# Side-chain changes in an antibody Fv against a DUF2442 protein

The target is a DUF2442 domain-containing protein from Bacteroidota.

Target sequence: MNKITKISISEPYKLLCFFNNGEQRILDLEKILDPEKKFVSKVLTVNTFKKVRIDSFGGVSWEGVAEMKDLDGRIIPCDYDICPDFAYLNSTPI

Starting Fv, numbered sequentially along its heavy (H:) and light (L:) chains: VH: QVQLQESGPGLVEPSGTLSLTCAVSGGSVSSDYYWTWVRQTPGTGLEWIGEIYYTGVTNYNPSLKSRVTISVDKSKNQFSLKLSSVIAADTAAYYCARLSDYSLAFDYWGQGTLVTVSS VL: DIQMTQSPSSLSASVGDRVSITCRASQNIENHLNWYQQKPGKAPKLLINAANKLQSGVPSRVSGSGSGTDFTLTISSLQSEDFATYYCQQGFNFSLTFGQGTKVEIK

Predicted starting complex, target first:
């Protein structure tokens, strides 16, 4: 079960990810994120990107960057997430 | 008001590890800011070393990153610097500082501490 | 890395003079330029963030201007307490860098 335990910012919009299996891998967000998606342009700004954190599932997230609809149809903020398995499969070993 | 204070040994042997702690008072290290180390010499001026978010996310100066570890201790309201394999060129005044959000400026600074690398 | 070059390296001026210090970035940094004052034996003090936003408690005789690559710090009527070294610093990318400093000496 892949989990990220530590991250460090590396180069513009890259994360050095430390996985629970002892591996260190580079996740290049400019390469893996679709620039046509609504929230990617927010994530790929220096101030927002630097607010990355490890979530309770061992993935990475940016708090409040995305949006969702509640049961009344009102737009409310939610986190922008990358799950740990996706991060593992789309990163490269160092 | 937020106040920062560096502490640690002022003398380090060559090839040893420089180790400093920054105590935060009047605010919380767990706040939504990066906590930063900067150093200064008369010859090289001010140099950003790296920084840490309270969740443990780090960002290091590429020229130093192989030797730098920054950590946070939320229970003590402190963050720390370790610089390994020190050489004479690492002799400097070391400051801790808080990084602001807007233009990434250093809005609060510690008083600084001199660390000398001597044979 | 974005290189920050200050000019001049030092200057001497009298109380009441208008002085200007320039800072040039090696690439476009928009308005992500910060200015600091440092007196001997003290930590730097933030004066201006985002090129022209004066910090609380900074006298109005201090101002900043510019965008892109060329920035200026101006003290319109130099006072004795303005004797210090001034630094610019860019906050545009992930690797923060400082100018080499400008020493202001008061005659």

All structures and binding outcomes here are predicted, and none is measured.

## CDR-H3 and CDR-L3 beside target V46 and N47

Predicted binding by the H:S100G + L:F92Y + L:N93D variant trails that of the starting design. H:100 has no stable contact as serine or glycine, and both light-chain positions only graze target V46 before and after. Elsewhere, H:Y53 loses its packing against target K51, as does H:V57 against target I9. Glycine may loosen CDR-H3, but contacts at the changed positions do not explain the loss.

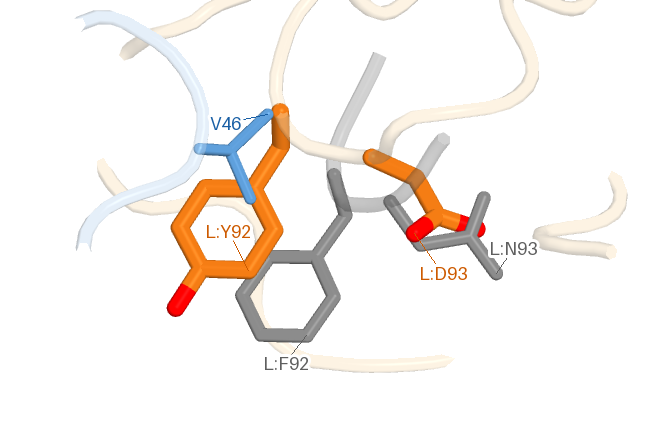
L:N93D and L:F92Y near target V46, with old side chains gray, new ones orange and target residues blue. Dashes in these pictures mark polar contacts in a single prediction; a bond that most other predictions lack is treated as absent in the text.

With H:L104Y + L:N93D, the Fv is predicted to bind more tightly than the starting design. Leucine at H:104 only brushes target V46, N47 and K50, whereas tyrosine rests against N47, plausibly because its ring reaches farther. L:D93 stays peripheral but brings a negative charge near target K50. Framework residue H:K65 gains a hydrogen bond to the backbone of target S10, while the salt bridge from H:D32 to target K51 is among the contacts lost. Either change could be responsible, and both carry forward.

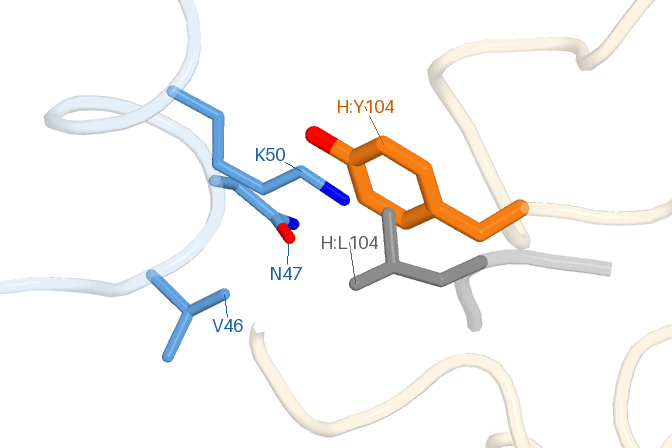
H:L104Y with target V46, N47 and K50.

H:Y102E + H:Y104L + L:F92W is a probable large impairment to modelled binding, relative to the best design so far. Restoring leucine gives up the packing against target N47. H:102 makes no lasting contact in either form, and L:92 still only skims target V46. The H:D32 salt bridge returns without rescuing the variant. This suggests that H:Y104 matters, although the other changes may share the cost.

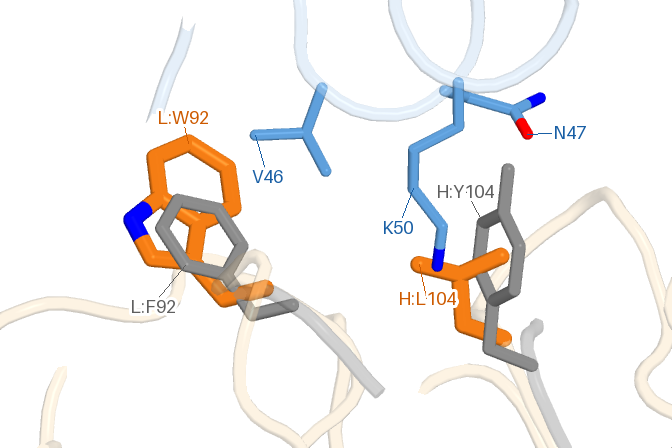
H:Y104L and L:F92W with target V46, N47 and K50.

## The heavy-chain loops around target K50, K51 and R53

The computed binding outcome for H:Y34F + L:A51D + L:F92Y, compared with the best design so far, is a gain. Without its hydroxyl, H:34 gives up a hydrogen bond to the backbone of target K50, but the ring now lies against K51 as well as K50. Lysine has a long hydrocarbon stem, which may suit a nonpolar ring. L:51 forms no stable contact before or after, and L:92 remains at the fringe of target V46. H:F34 offers the most visible explanation, though it is not tested alone. All three changes are kept.

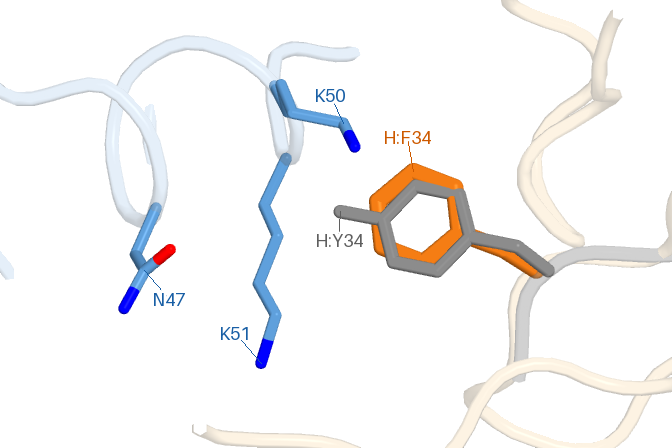
H:Y34F with target N47, K50 and K51.

In the modelled complex, H:Y53L + H:G56E + H:Y102D enhances affinity over the best design so far. Leucine preserves the packing that tyrosine makes against target K51, and H:D32 regains its salt bridge to that lysine. H:E56 grazes target I7 as glycine does, H:102 loses a faint contact with target N47, and H:T58 loses its backbone hydrogen bond to target I7. The added acids form no salt bridges themselves, but may complement this basic surface from a distance. All three changes carry forward.

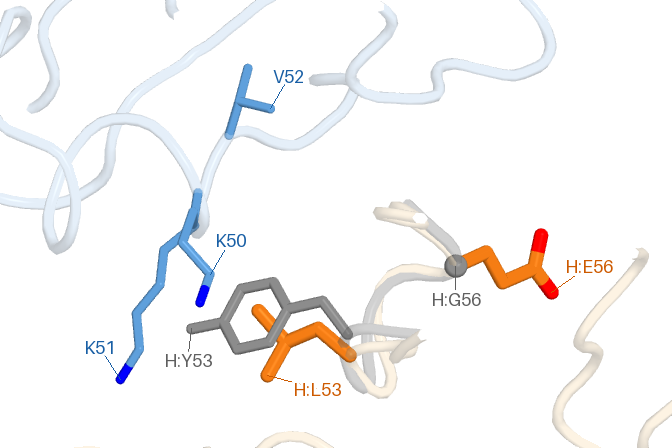
H:Y53L and H:G56E with target K50, K51 and V52.

The H:Y54F + H:E56K + H:Y104G variant is expected to bind less tightly than the best design so far. H:Y104 by now lies against both N47 and K50 of the target, and glycine leaves nothing in its place. H:54 and H:56 keep only marginal contact with target R53 and I7, respectively. The missing ring is a likely cause, and the charge reversal at H:56 may add to it.

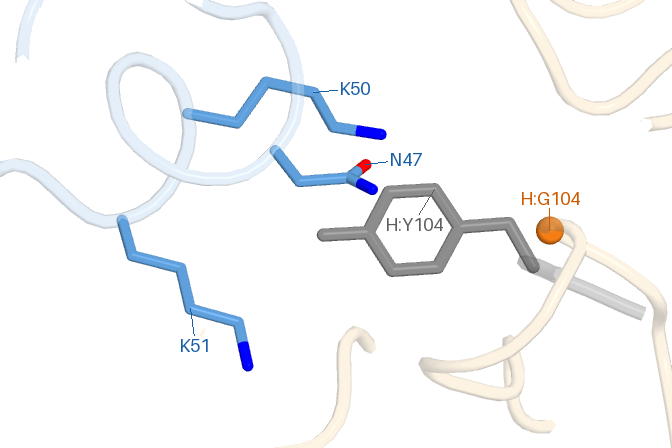
H:Y104G with target N47, K50 and K51.

Predicted binding by H:L53A + H:T55H + H:E56K falls short of the best design so far. Alanine no longer reaches target K51, while histidine keeps the packing of threonine against target R53. H:K56 and H:T58 gain backbone hydrogen bonds to target I7, but H:F34 comes away from target K50 and K51, and H:D32 loses its salt bridge. The new hydrogen bonds apparently do not repay the looser fit around the lysines.

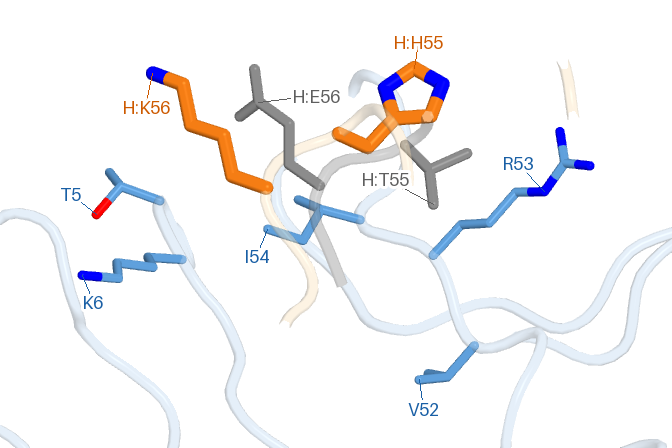
H:T55H and H:E56K with target T5, K6, V52, R53 and I54.

## CDR-L3 and the patch between target I9 and F49

With L:D93S + L:F94T, the Fv is predicted to bind far more loosely than the best design so far. L:F94 sits in a largely hydrophobic patch formed by target I9, P12, Y13, V46, F49 and K50, where strand, loop and helix meet. The small, polar threonine retains only I9 and K50, and H:K65 loses its hydrogen bond to target S10. Because L:93 is peripheral in either form, removal of the phenyl ring is the likelier cause.

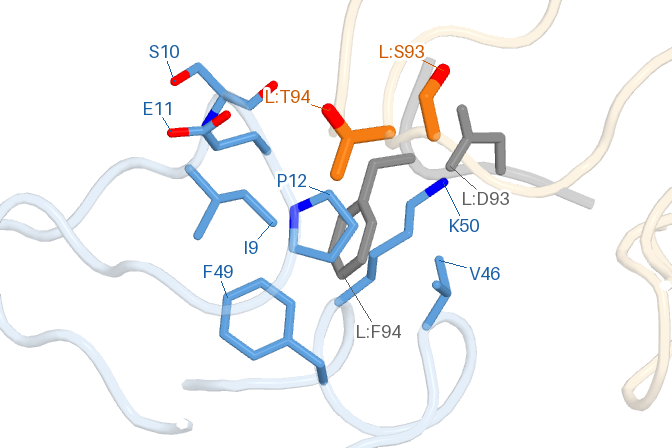
L:F94T and L:D93S with target I9, P12, V46, F49 and K50.

H:E56R + H:Y60S + L:F94L is a probable severe impairment to computed binding against the best design so far. Beforehand, H:E56 and H:Y60 only brush target I7 and S8, respectively, while L:F94 covers the hydrophobic patch. The variant cannot be placed reliably on the target, so its contacts are unknown. Losing the ring and adding positive charge near a basic surface are both plausible costs.

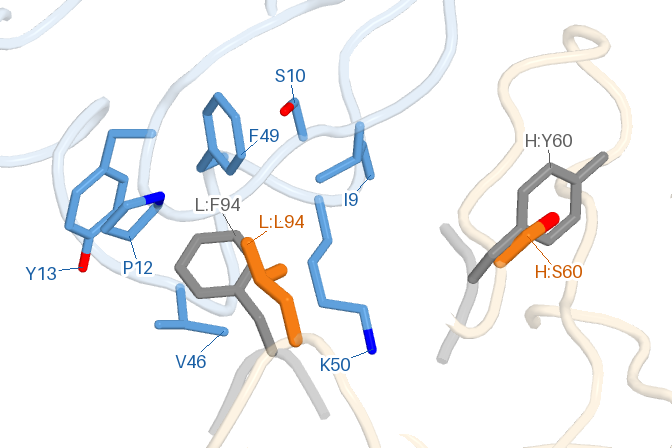
L:F94L and H:Y60S with target I9, P12, Y13, V46, F49 and K50.

The predicted outcome for H:D101T + L:D93E + L:F94L, set against the best design so far, is a large loss. Leucine touches target I9, E11, V46 and K50 but misses P12, Y13 and F49, which suggests that hydrophobicity alone cannot replace a broad, flat ring. H:T101 rests against target K51 but lacks the charge for the aspartate's salt bridge. L:93 stays at the edge of target V46. Both the patch and the lysine site lose interactions, and their contributions cannot be separated.

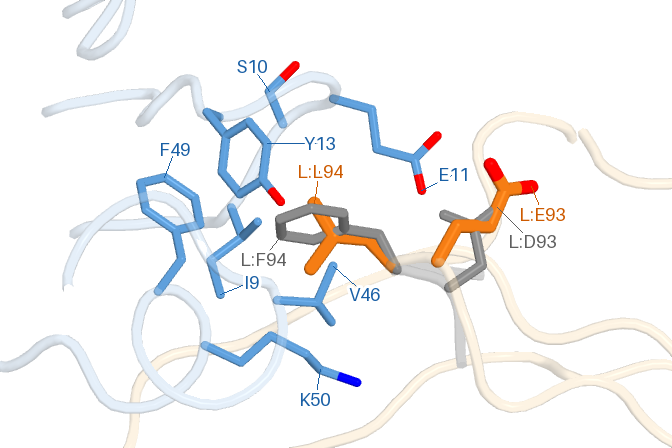
L:F94L and L:D93E with target I9, E11, Y13, V46, F49 and K50.

In the modelled complex, H:V57L + H:Y104D + L:F94V sharply reduces affinity relative to the best design so far. Valine at L:94 reaches only target I9, and H:L57 loses the close fit of valine against target I7 and V52. H:D104 trades ring packing for a hydrogen bond to target N47 and a salt bridge to target K50. The Fv shifts, and H:T58 loses its hydrogen bonds to the target strand at S8 and I9. A new charge pair seems a poor exchange for these losses.

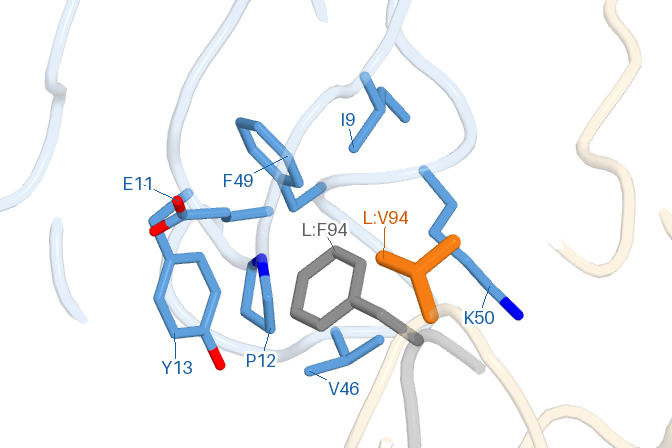
L:F94V with target I9, P12, Y13, V46, F49 and K50.

The H:L53F + H:Y54F + L:F94Q variant is expected to bind much less tightly than the best design so far. It enlarges the side chain lying against target K51, removes a hydroxyl near target R53, and replaces the ring in the hydrophobic patch with a polar amide. No dependable bound arrangement emerges, so a mismatch between glutamine and the patch is an inference from chemistry only.

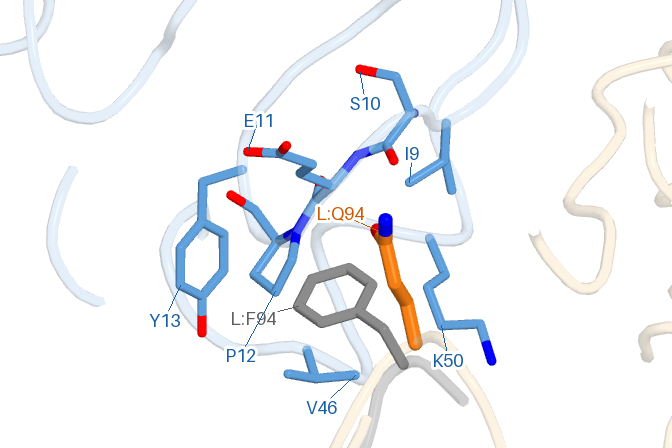
L:F94Q with target I9, P12, Y13, V46 and K50.

Computed binding by H:Y104H + L:F94Y lags far behind that of the best design so far. Tyrosine at L:94 contacts the same target residues as phenylalanine. Histidine at H:104 hydrogen-bonds to target N47 but gives up the packing against N47 and K50. These modest differences do not fully explain so large a drop. The lost packing may contribute, as may the cost of placing a hydroxyl in nonpolar surroundings.

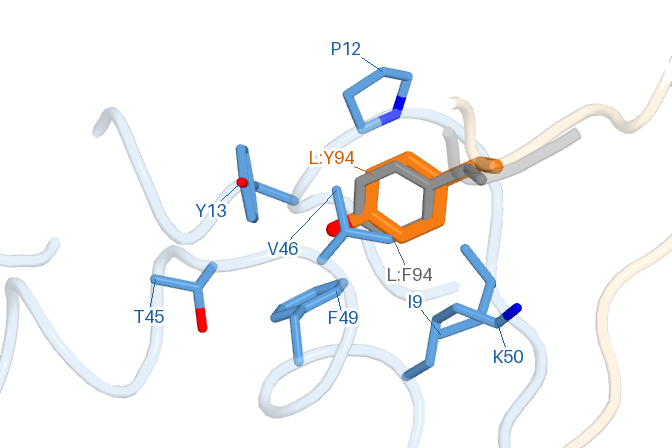
L:F94Y with target I9, P12, Y13, V46, F49 and K50.

## The aspartates facing target K51

With H:D32Y + H:Y54E + L:D93N, the Fv is predicted to bind far more weakly than the best design so far. H:D32 engages target K51 through packing, a backbone hydrogen bond and a salt bridge, and tyrosine keeps only the packing. H:E54, like the tyrosine it replaces, merely brushes target R53 and forms no compensating charge pair. L:93 remains peripheral but loses its charge. Loss of the polar contacts to K51 is the most direct explanation, though it is not isolated.

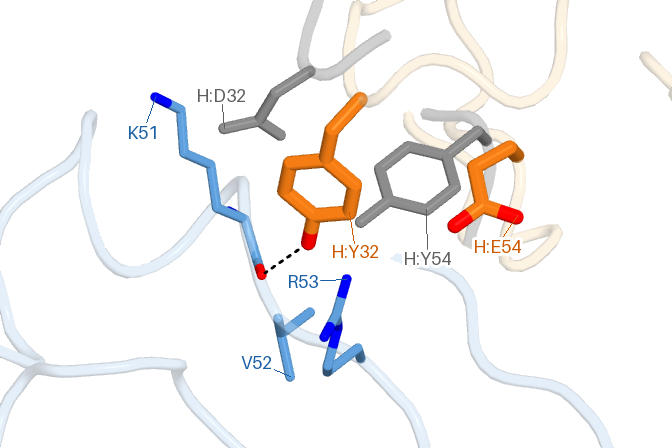
H:D32Y and H:Y54E with target K51, V52 and R53.

H:F34M + H:D101F + L:F94Y is a probable impairment to predicted binding, compared with the best design so far. Methionine loses the ring's contact with target K50 and K51, and H:F101 replaces a salt bridge with packing against target K51 and R53. L:Y94 hydrogen-bonds to the backbone of target Y13 but no longer covers P12 or K50. The Fv shifts, H:D32 switches its salt bridge from target K51 to R53, and H:E51 loses its pairing with target K50. The new arrangement appears to compensate only in part.

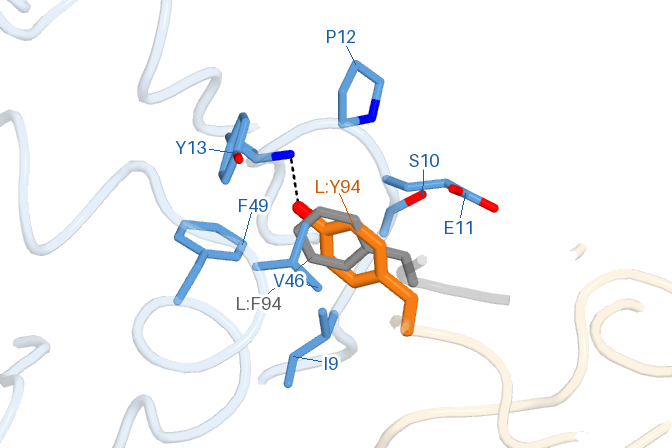
L:F94Y with target I9, E11, P12, Y13, V46 and F49.

## The whole interface

The best design overall carries H:Y34F + H:Y53L + H:G56E + H:Y102D + H:L104Y + L:A51D + L:F92Y + L:N93D. It is predicted to bind far better than the starting Fv, and its interface is modelled with confidence.

Final sequence: VH: QVQLQESGPGLVEPSGTLSLTCAVSGGSVSSDYFWTWVRQTPGTGLEWIGEILYTEVTNYNPSLKSRVTISVDKSKNQFSLKLSSVIAADTAAYYCARLSDDSYAFDYWGQGTLVTVSS VL: DIQMTQSPSSLSASVGDRVSITCRASQNIENHLNWYQQKPGKAPKLLINADNKLQSGVPSRVSGSGSGTDFTLTISSLQSEDFATYYCQQGYDFSLTFGQGTKVEIK

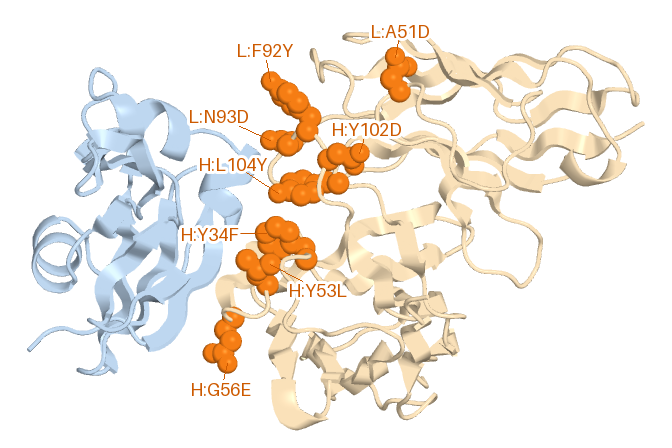
The final complex, with the target pale blue, the binder pale orange and side chains that differ from the start as orange spheres.

The predictions favor phenylalanine at L:94, spanning target I9, P12, Y13, V46, F49 and K50. Every variant with an aliphatic, polar or tyrosine replacement fares worse, although each carries other changes too.

Around target K50 and K51, they favor acids for the charged tips and nonpolar surfaces for the stems. H:D32 and H:D101 pair with K51 and H:E51 with K50, while H:F34, H:L53 and H:Y104 supply packing, the last also against target N47. Along the target strand, H:T58 and H:K65 provide hydrogen bonds from S8 to S10, and the compact H:V57 fits against target I7 and V52.

Added acids at the periphery accompany each predicted gain but do not guarantee one. The predictions disfavor variants that put a basic residue at H:56, remove the aspartates facing target K51, or give up close packing at L:94, H:34, H:53 or H:104, even when a new hydrogen bond or salt bridge appears in return.